The starting design was a nanobody of 126 residues that sat with all three of its binding loops, CDR1, CDR2 and CDR3, against strands and adjoining loops of the bacterial large ribosomal subunit protein bL21. All structures and changes in binding described here were computed, and none was measured.

Target sequence: MYAIVSIGGQQFKVEKERKIFVNRLKAKEGSTVDFDQVLMIDNDGEVKIGTPVIEGAKVTAKVLSHLKGDKVIVFKKKRRKGYRKKNGHRQYLSQIQIENIEG

Starting nanobody: QVQLQESGGGLVQAGGSLRLSCAASGNIYLIIRMGWYRQAPGKERELVASIHDLGSTKYADSVKGRFTISRDNAKNTVYLQMNSLKPEDTAVYYCAARIVTRDRSRGGPLTLSDYWGQGTQVTVSS

Residues are numbered sequentially along each chain, without an antibody numbering scheme. In CDR1, Tyr29 hydrogen-bonded to target Gln11, Leu30 lay against target Tyr2 and Met40, and Ile32 against target Met40 and Val47. In CDR2, His52 hydrogen-bonded to target Asp42, Asp53 formed a salt bridge with target Lys13, and Leu54 rested on target Tyr2. From CDR3, Val100 and Leu110 met target Ile49, Leu112 met target Val47, and Arg102 hydrogen-bonded to target Gln11. Each round made mutations in the running best, initially this nanobody.

The first round changed histidine 52 to leucine and leucine 54 to tryptophan, and the modelled interface deteriorated. His52 had nestled against target Asp42 and Asp44, where leucine could not reproduce its hydrogen bond, while tryptophan added bulk beside target Tyr2. Either could have been costly, but the variant could not be placed reliably on the target, so its own contacts were unknown.

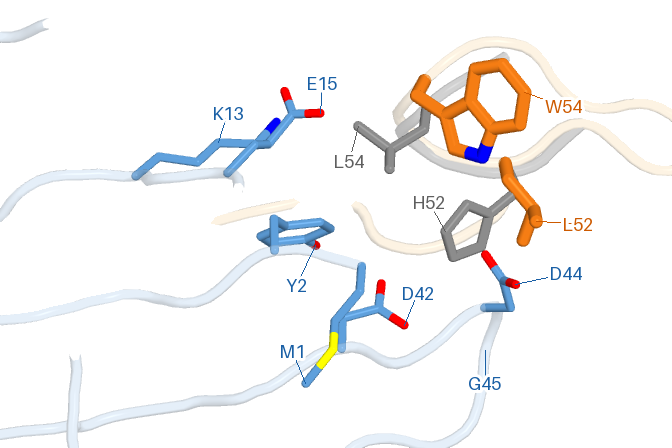
Histidine 52 to leucine and leucine 54 to tryptophan are overlaid on the earlier pose, with old side chains gray, new ones orange, and target residues, including Tyr2, Asp42 and Asp44, blue. Here and below, any dashes link polar atoms that lie close in one sampled model; the text follows the consensus of the predictions, so the two can differ.

Mutating isoleucine 32 to valine and leucine 110 to tryptophan in round two was disfavored by the calculation. No dependable pose emerged. Valine may have been too short to cover target Met40 and Val47, or the broad indole ring may have fitted poorly where leucine had met target Ile49.

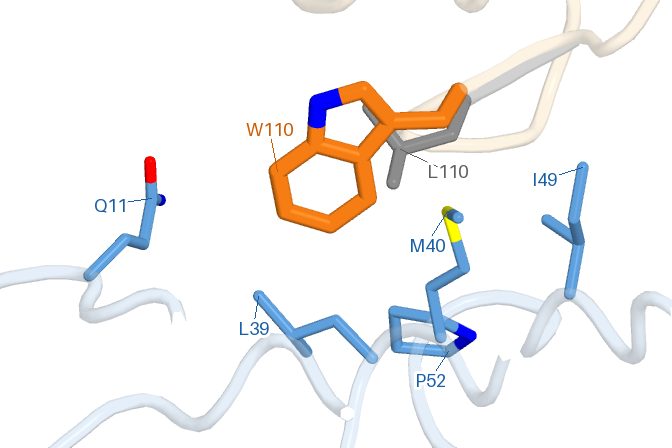
Leucine 110 to tryptophan is shown with target Leu39, Met40 and Ile49.

Round three paired arginine 33 to glycine with leucine 110 to alanine and came out behind in the prediction. Arg33 had only grazed target Asp44 and Gly45, whereas Leu110 had packed against target Ile49. The new placement was uncertain, but alanine would offer much less nonpolar surface, and glycine might loosen the CDR1 backbone.

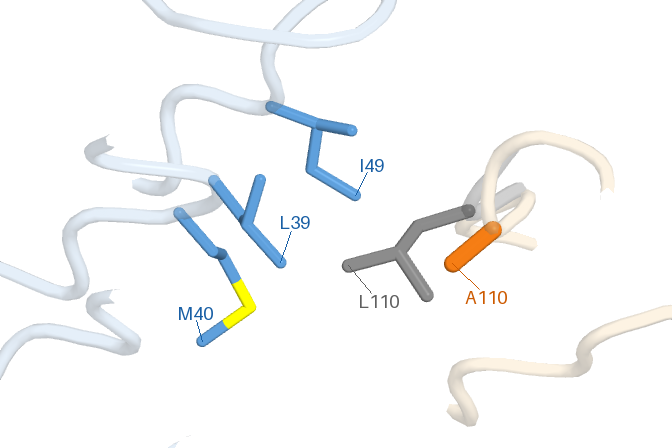
Leucine 110 to alanine is overlaid on the earlier pose beside target Leu39, Met40 and Ile49.

With leucine 30 to arginine and isoleucine 32 to valine in round four, the modelled interaction got weaker. Both original side chains had leaned on target Met40. Burying an arginine charge on such a surface is generally expensive, although this explanation stayed tentative because the pose was unresolved and the valine had also featured in an earlier loss.

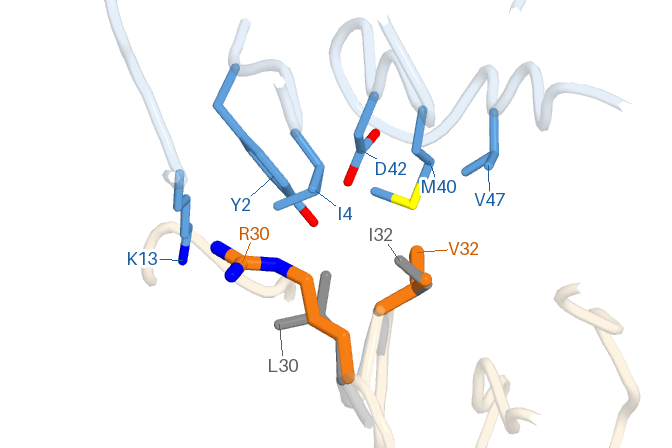
Leucine 30 to arginine and isoleucine 32 to valine are superimposed on the earlier pose near target Tyr2, Met40 and Val47.

Round five, aspartate 53 to tryptophan with threonine 111 to methionine, was expected to reduce affinity. Asp53 had touched target Tyr2 and paired with the positive charge of target Lys13, while Thr111 had merely brushed target Ile49. Losing the salt bridge seemed the likelier cause, though there was no trustworthy structure to confirm it.

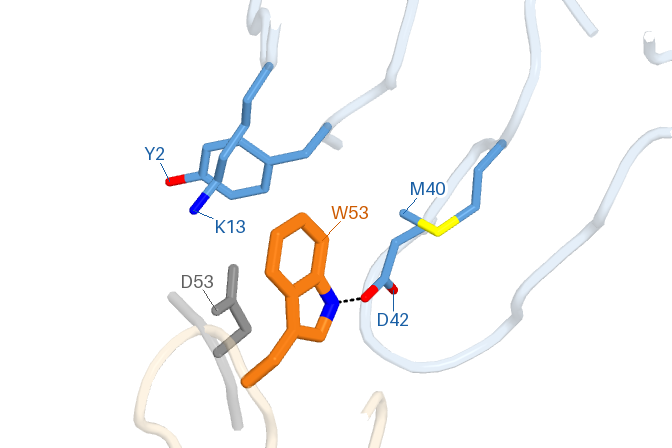
Aspartate 53 to tryptophan is shown with target Tyr2, Lys13, Met40 and Asp42.

In round six, histidine 52 to arginine and leucine 54 to arginine made the modelled interface deteriorate. Arginine might seem a natural partner for target Asp42 and Asp44, yet the variant found no convincing placement. Taken with the first round, this suggested that the compact histidine, the leucine on target Tyr2, or both supplied a fit that was hard to replace.

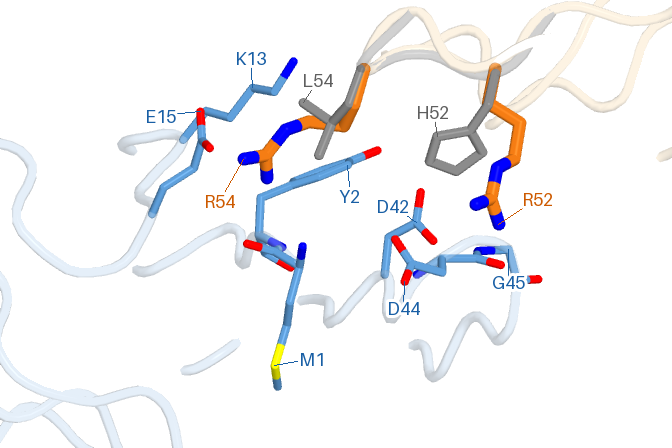
Histidine 52 to arginine and leucine 54 to arginine are overlaid on the earlier pose near target Tyr2, Glu15, Asp42 and Asp44.

Round seven introduced isoleucine 32 to serine and leucine 112 to glycine, which the calculation disfavored. Both original residues had contacted target Val47. The variant's geometry was uncertain, but a small hydroxyl-bearing residue and one with no side chain would probably leave that hydrophobic patch poorly covered.

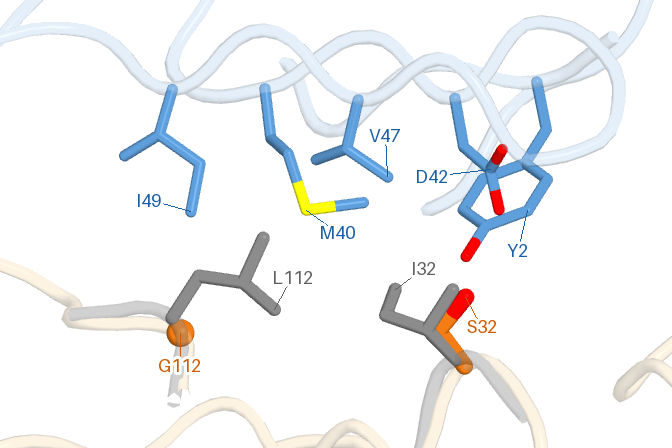
Isoleucine 32 to serine and leucine 112 to glycine are laid onto the earlier pose with target Met40, Val47 and Ile49.

Aspartate 53 to methionine and leucine 112 to phenylalanine, in round eight, weakened the modelled interaction. Methionine could not form the salt bridge to target Lys13, and a flat ring may have suited target Val47 less well than leucine had. No reliable pose was available to distinguish these possibilities. The starting design remained the running best.

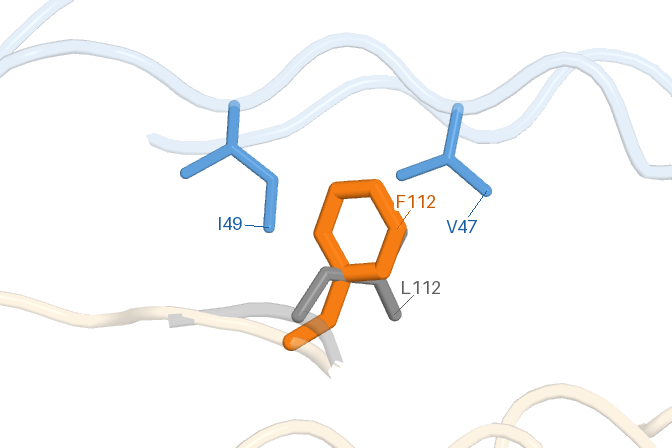
Leucine 112 to phenylalanine is overlaid on the earlier pose beside target Val47 and Ile49.

Round nine changed serine 105 to alanine and threonine 111 to lysine, and the variant came out ahead in the prediction. Position 105 had no persistent target contact before or after, and Lys111 gave up the threonine's light touch on target Ile49. Elsewhere, binder Leu54 gained packing against target Met1, and binder Arg98 gained a hydrogen bond to the backbone of target Gly45. The mutated residues' own contacts did not explain the gain, which may have come from a shift in the loops. Both mutations were carried forward.

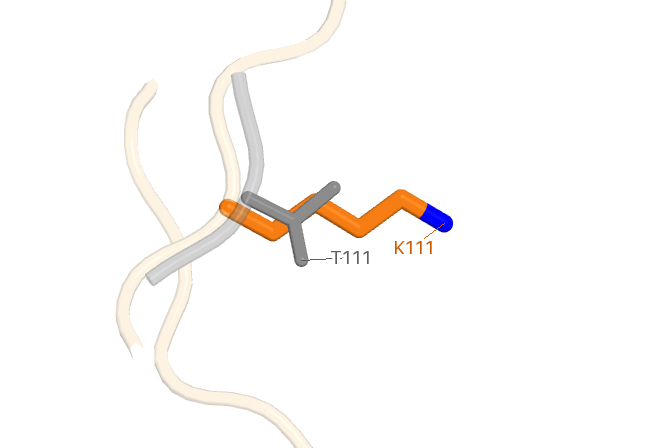
Threonine 111 to lysine is shown, with no target residue near enough to be drawn.

In round ten, aspartate 53 to alanine with leucine 112 to phenylalanine fell far behind the new running best in the prediction. Leu112 had by now been touching both target Val47 and Ile49, and alanine removed the charge that paired with target Lys13. The pose was undetermined, and because the same two positions had changed in round eight, their effects remained entangled.

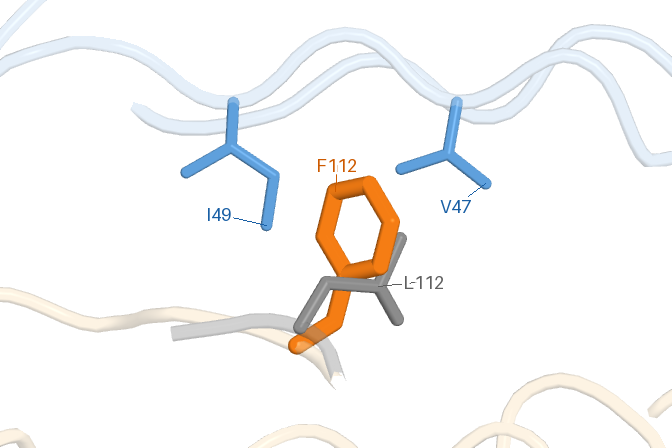
Leucine 112 to phenylalanine is superimposed on the earlier pose next to target Val47 and Ile49.

Round eleven combined aspartate 53 to histidine with leucine 110 to tryptophan, and the modelled interface deteriorated sharply. Histidine is polar but offers target Lys13 no negative charge, and tryptophan may have crowded the area around target Ile49. This variant, too, lacked a credible pose. Every replacement of Asp53 had lost, though always alongside another mutation.

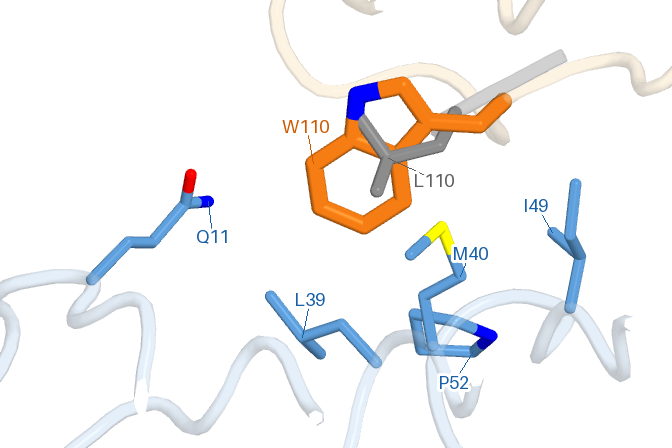
Leucine 110 to tryptophan appears among target Gln11, Leu39, Met40, Ile49 and Pro52.

Round twelve made three mutations, tyrosine 29 to valine, leucine 30 to threonine and glycine 108 to leucine, and the modelled interaction became much stronger. Val29 surrendered the hydrogen bond to target Gln11 and only skimmed target Ile4. Thr30 kept the packing against target Tyr2 and Met40, reached target Ile4, and hydrogen-bonded to target Tyr2 and Lys13. Its methyl and hydroxyl groups plausibly suited this boundary between nonpolar and polar surface.

In CDR3, Leu108 settled against target Thr51, where glycine had made no lasting contact. Binder Pro109 gained target Leu39 and Pro52, and binder Val100 gained target Met40, while binder Leu54 and Leu112 lost touch with target Glu15 and Ile49, respectively. The benefit could not be assigned to one mutation, and all three entered the running best.

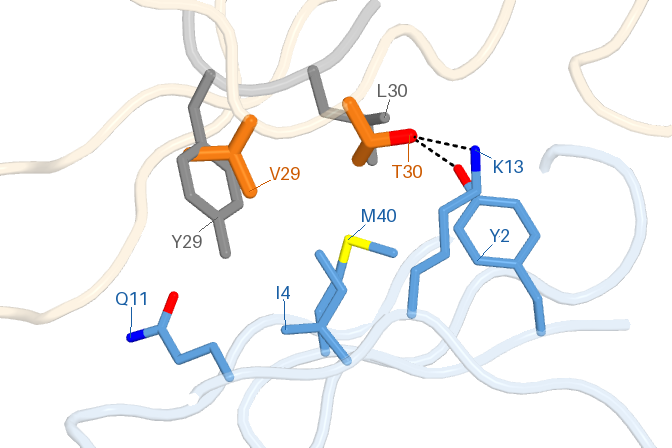
Leucine 30 to threonine and tyrosine 29 to valine are shown with target Tyr2, Ile4, Gln11, Lys13 and Met40.

Threonine 30 to serine and isoleucine 32 to leucine, in round thirteen, were strongly disfavored by the calculation. Serine kept the hydroxyl but lacked the methyl group beside target Tyr2 and Met40. Leucine moved the branch point of a side chain that had fitted against target Met40, Asp42 and Val47. That such conservative changes left no well-defined pose suggested that branching close to the backbone mattered at one or both positions.

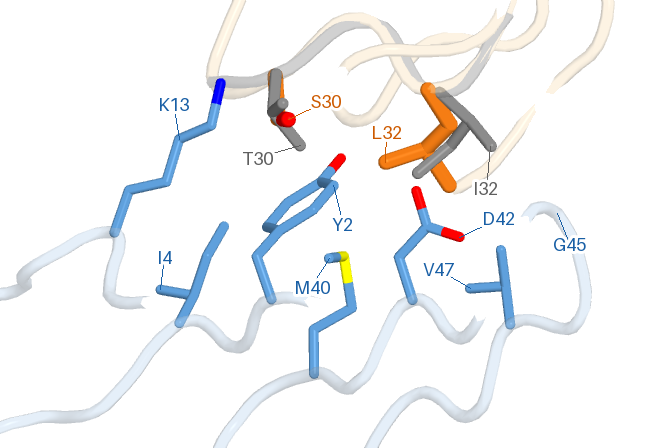
Isoleucine 32 to leucine and threonine 30 to serine are overlaid on the earlier pose near target Tyr2, Met40, Asp42 and Val47.

Round fourteen changed arginine 33 to aspartate and arginine 102 to proline, and the modelled interface improved. Neither residue at position 33 held a steady target contact, Pro102 lost the hydrogen bond to target Gln11 without replacing it, and binder Leu112 regained target Ile49. These contacts explained little, although proline may have stiffened CDR3 in a useful shape. Both mutations were kept.

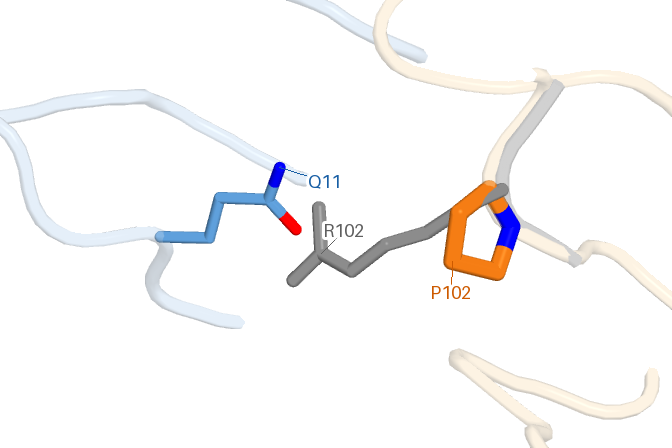
Arginine 102 to proline is shown beside target Gln11.

In round fifteen, leucine 54 to lysine with arginine 98 to asparagine was expected to reduce affinity greatly. Lys54 stayed against target Tyr2 and formed a salt bridge with target Glu15, but lost target Met1. The shorter Asn98 no longer bonded to the backbone of target Gly45. The new charge pair apparently could not make up for what was lost, perhaps because water competes well for surface charges.

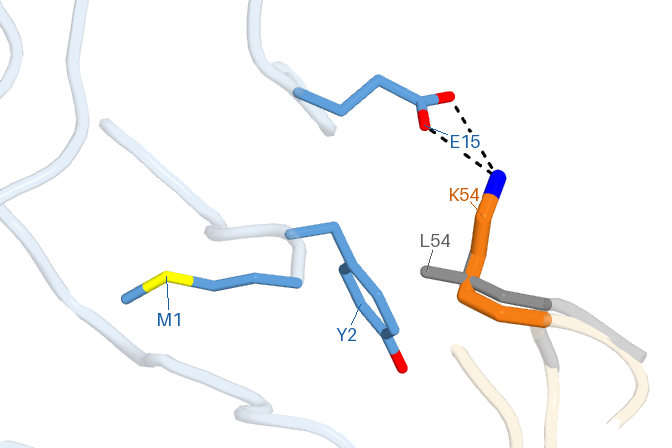
Leucine 54 to lysine is shown with target Met1, Tyr2 and Glu15.

Round sixteen tried threonine 30 to phenylalanine and leucine 108 to isoleucine, and came out far behind in the prediction. Phenylalanine could not keep the hydrogen bond to target Tyr2 and needed much more room, while isoleucine altered the shape that had met target Thr51. With the placement uncertain, either could have been responsible.

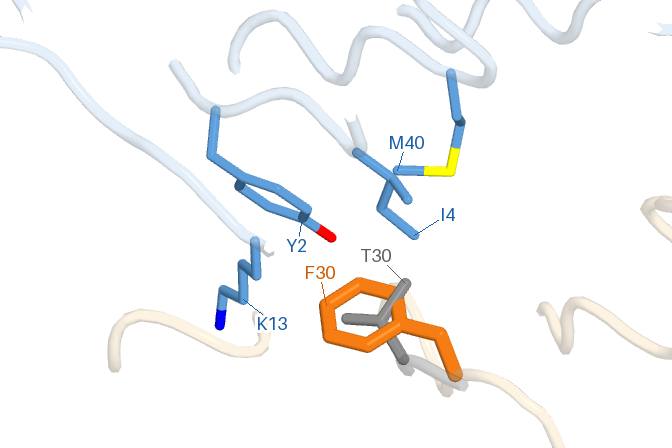
Threonine 30 to phenylalanine is shown with target Tyr2, Ile4, Lys13 and Met40.

The best design overall came from round fourteen and stood far ahead of the start in the prediction, with a confidently modelled interface. It carried Val29, Thr30, Asp33, Pro102, Ala105, Leu108 and Lys111.

Final nanobody: QVQLQESGGGLVQAGGSLRLSCAASGNIVTIIDMGWYRQAPGKERELVASIHDLGSTKYADSVKGRFTISRDNAKNTVYLQMNSLKPEDTAVYYCAARIVTPDRARGLPLKLSDYWGQGTQVTVSS

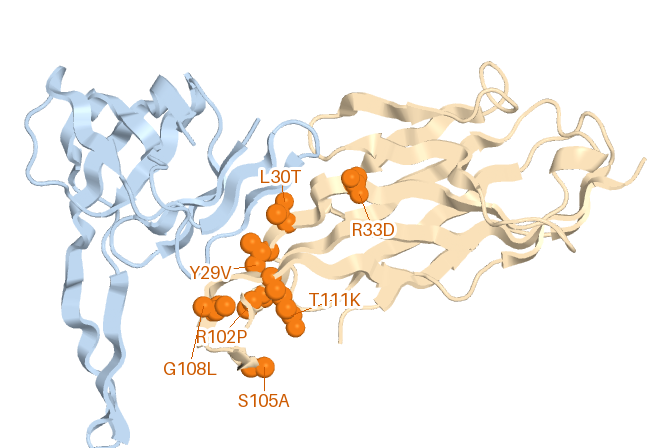
The whole final complex is shown with the target pale blue, the binder pale orange, and side chains that differ from the start as orange spheres.

Against this target, the predictions favored medium-sized nonpolar side chains spread over the strands. Binder Ile32 and Val100 covered target Met40, binder Leu110 lay on target Ile4 and Leu39, and binder Leu112 on target Val47 and Ile49. Binder Leu54 extended this surface to target Met1 and Tyr2, and binder Leu108 and Pro109 to target Thr51 and Pro52. The favored polar partners were threonine at position 30 for target Tyr2, histidine at 52 for target Asp42, aspartate at 53 for target Lys13, and arginine at 98 for the backbone of target Gly45. Hydrogen bonds to target Gln11 appeared dispensable.

Since no mutation was tested alone, the cautions rested on combinations. The predictions disfavored designs that removed the charge at binder position 53, replaced His52 or Arg98 along with Leu54, reshaped Ile32 or Thr30, or traded the leucines at 110 and 112 for aromatic or very small residues.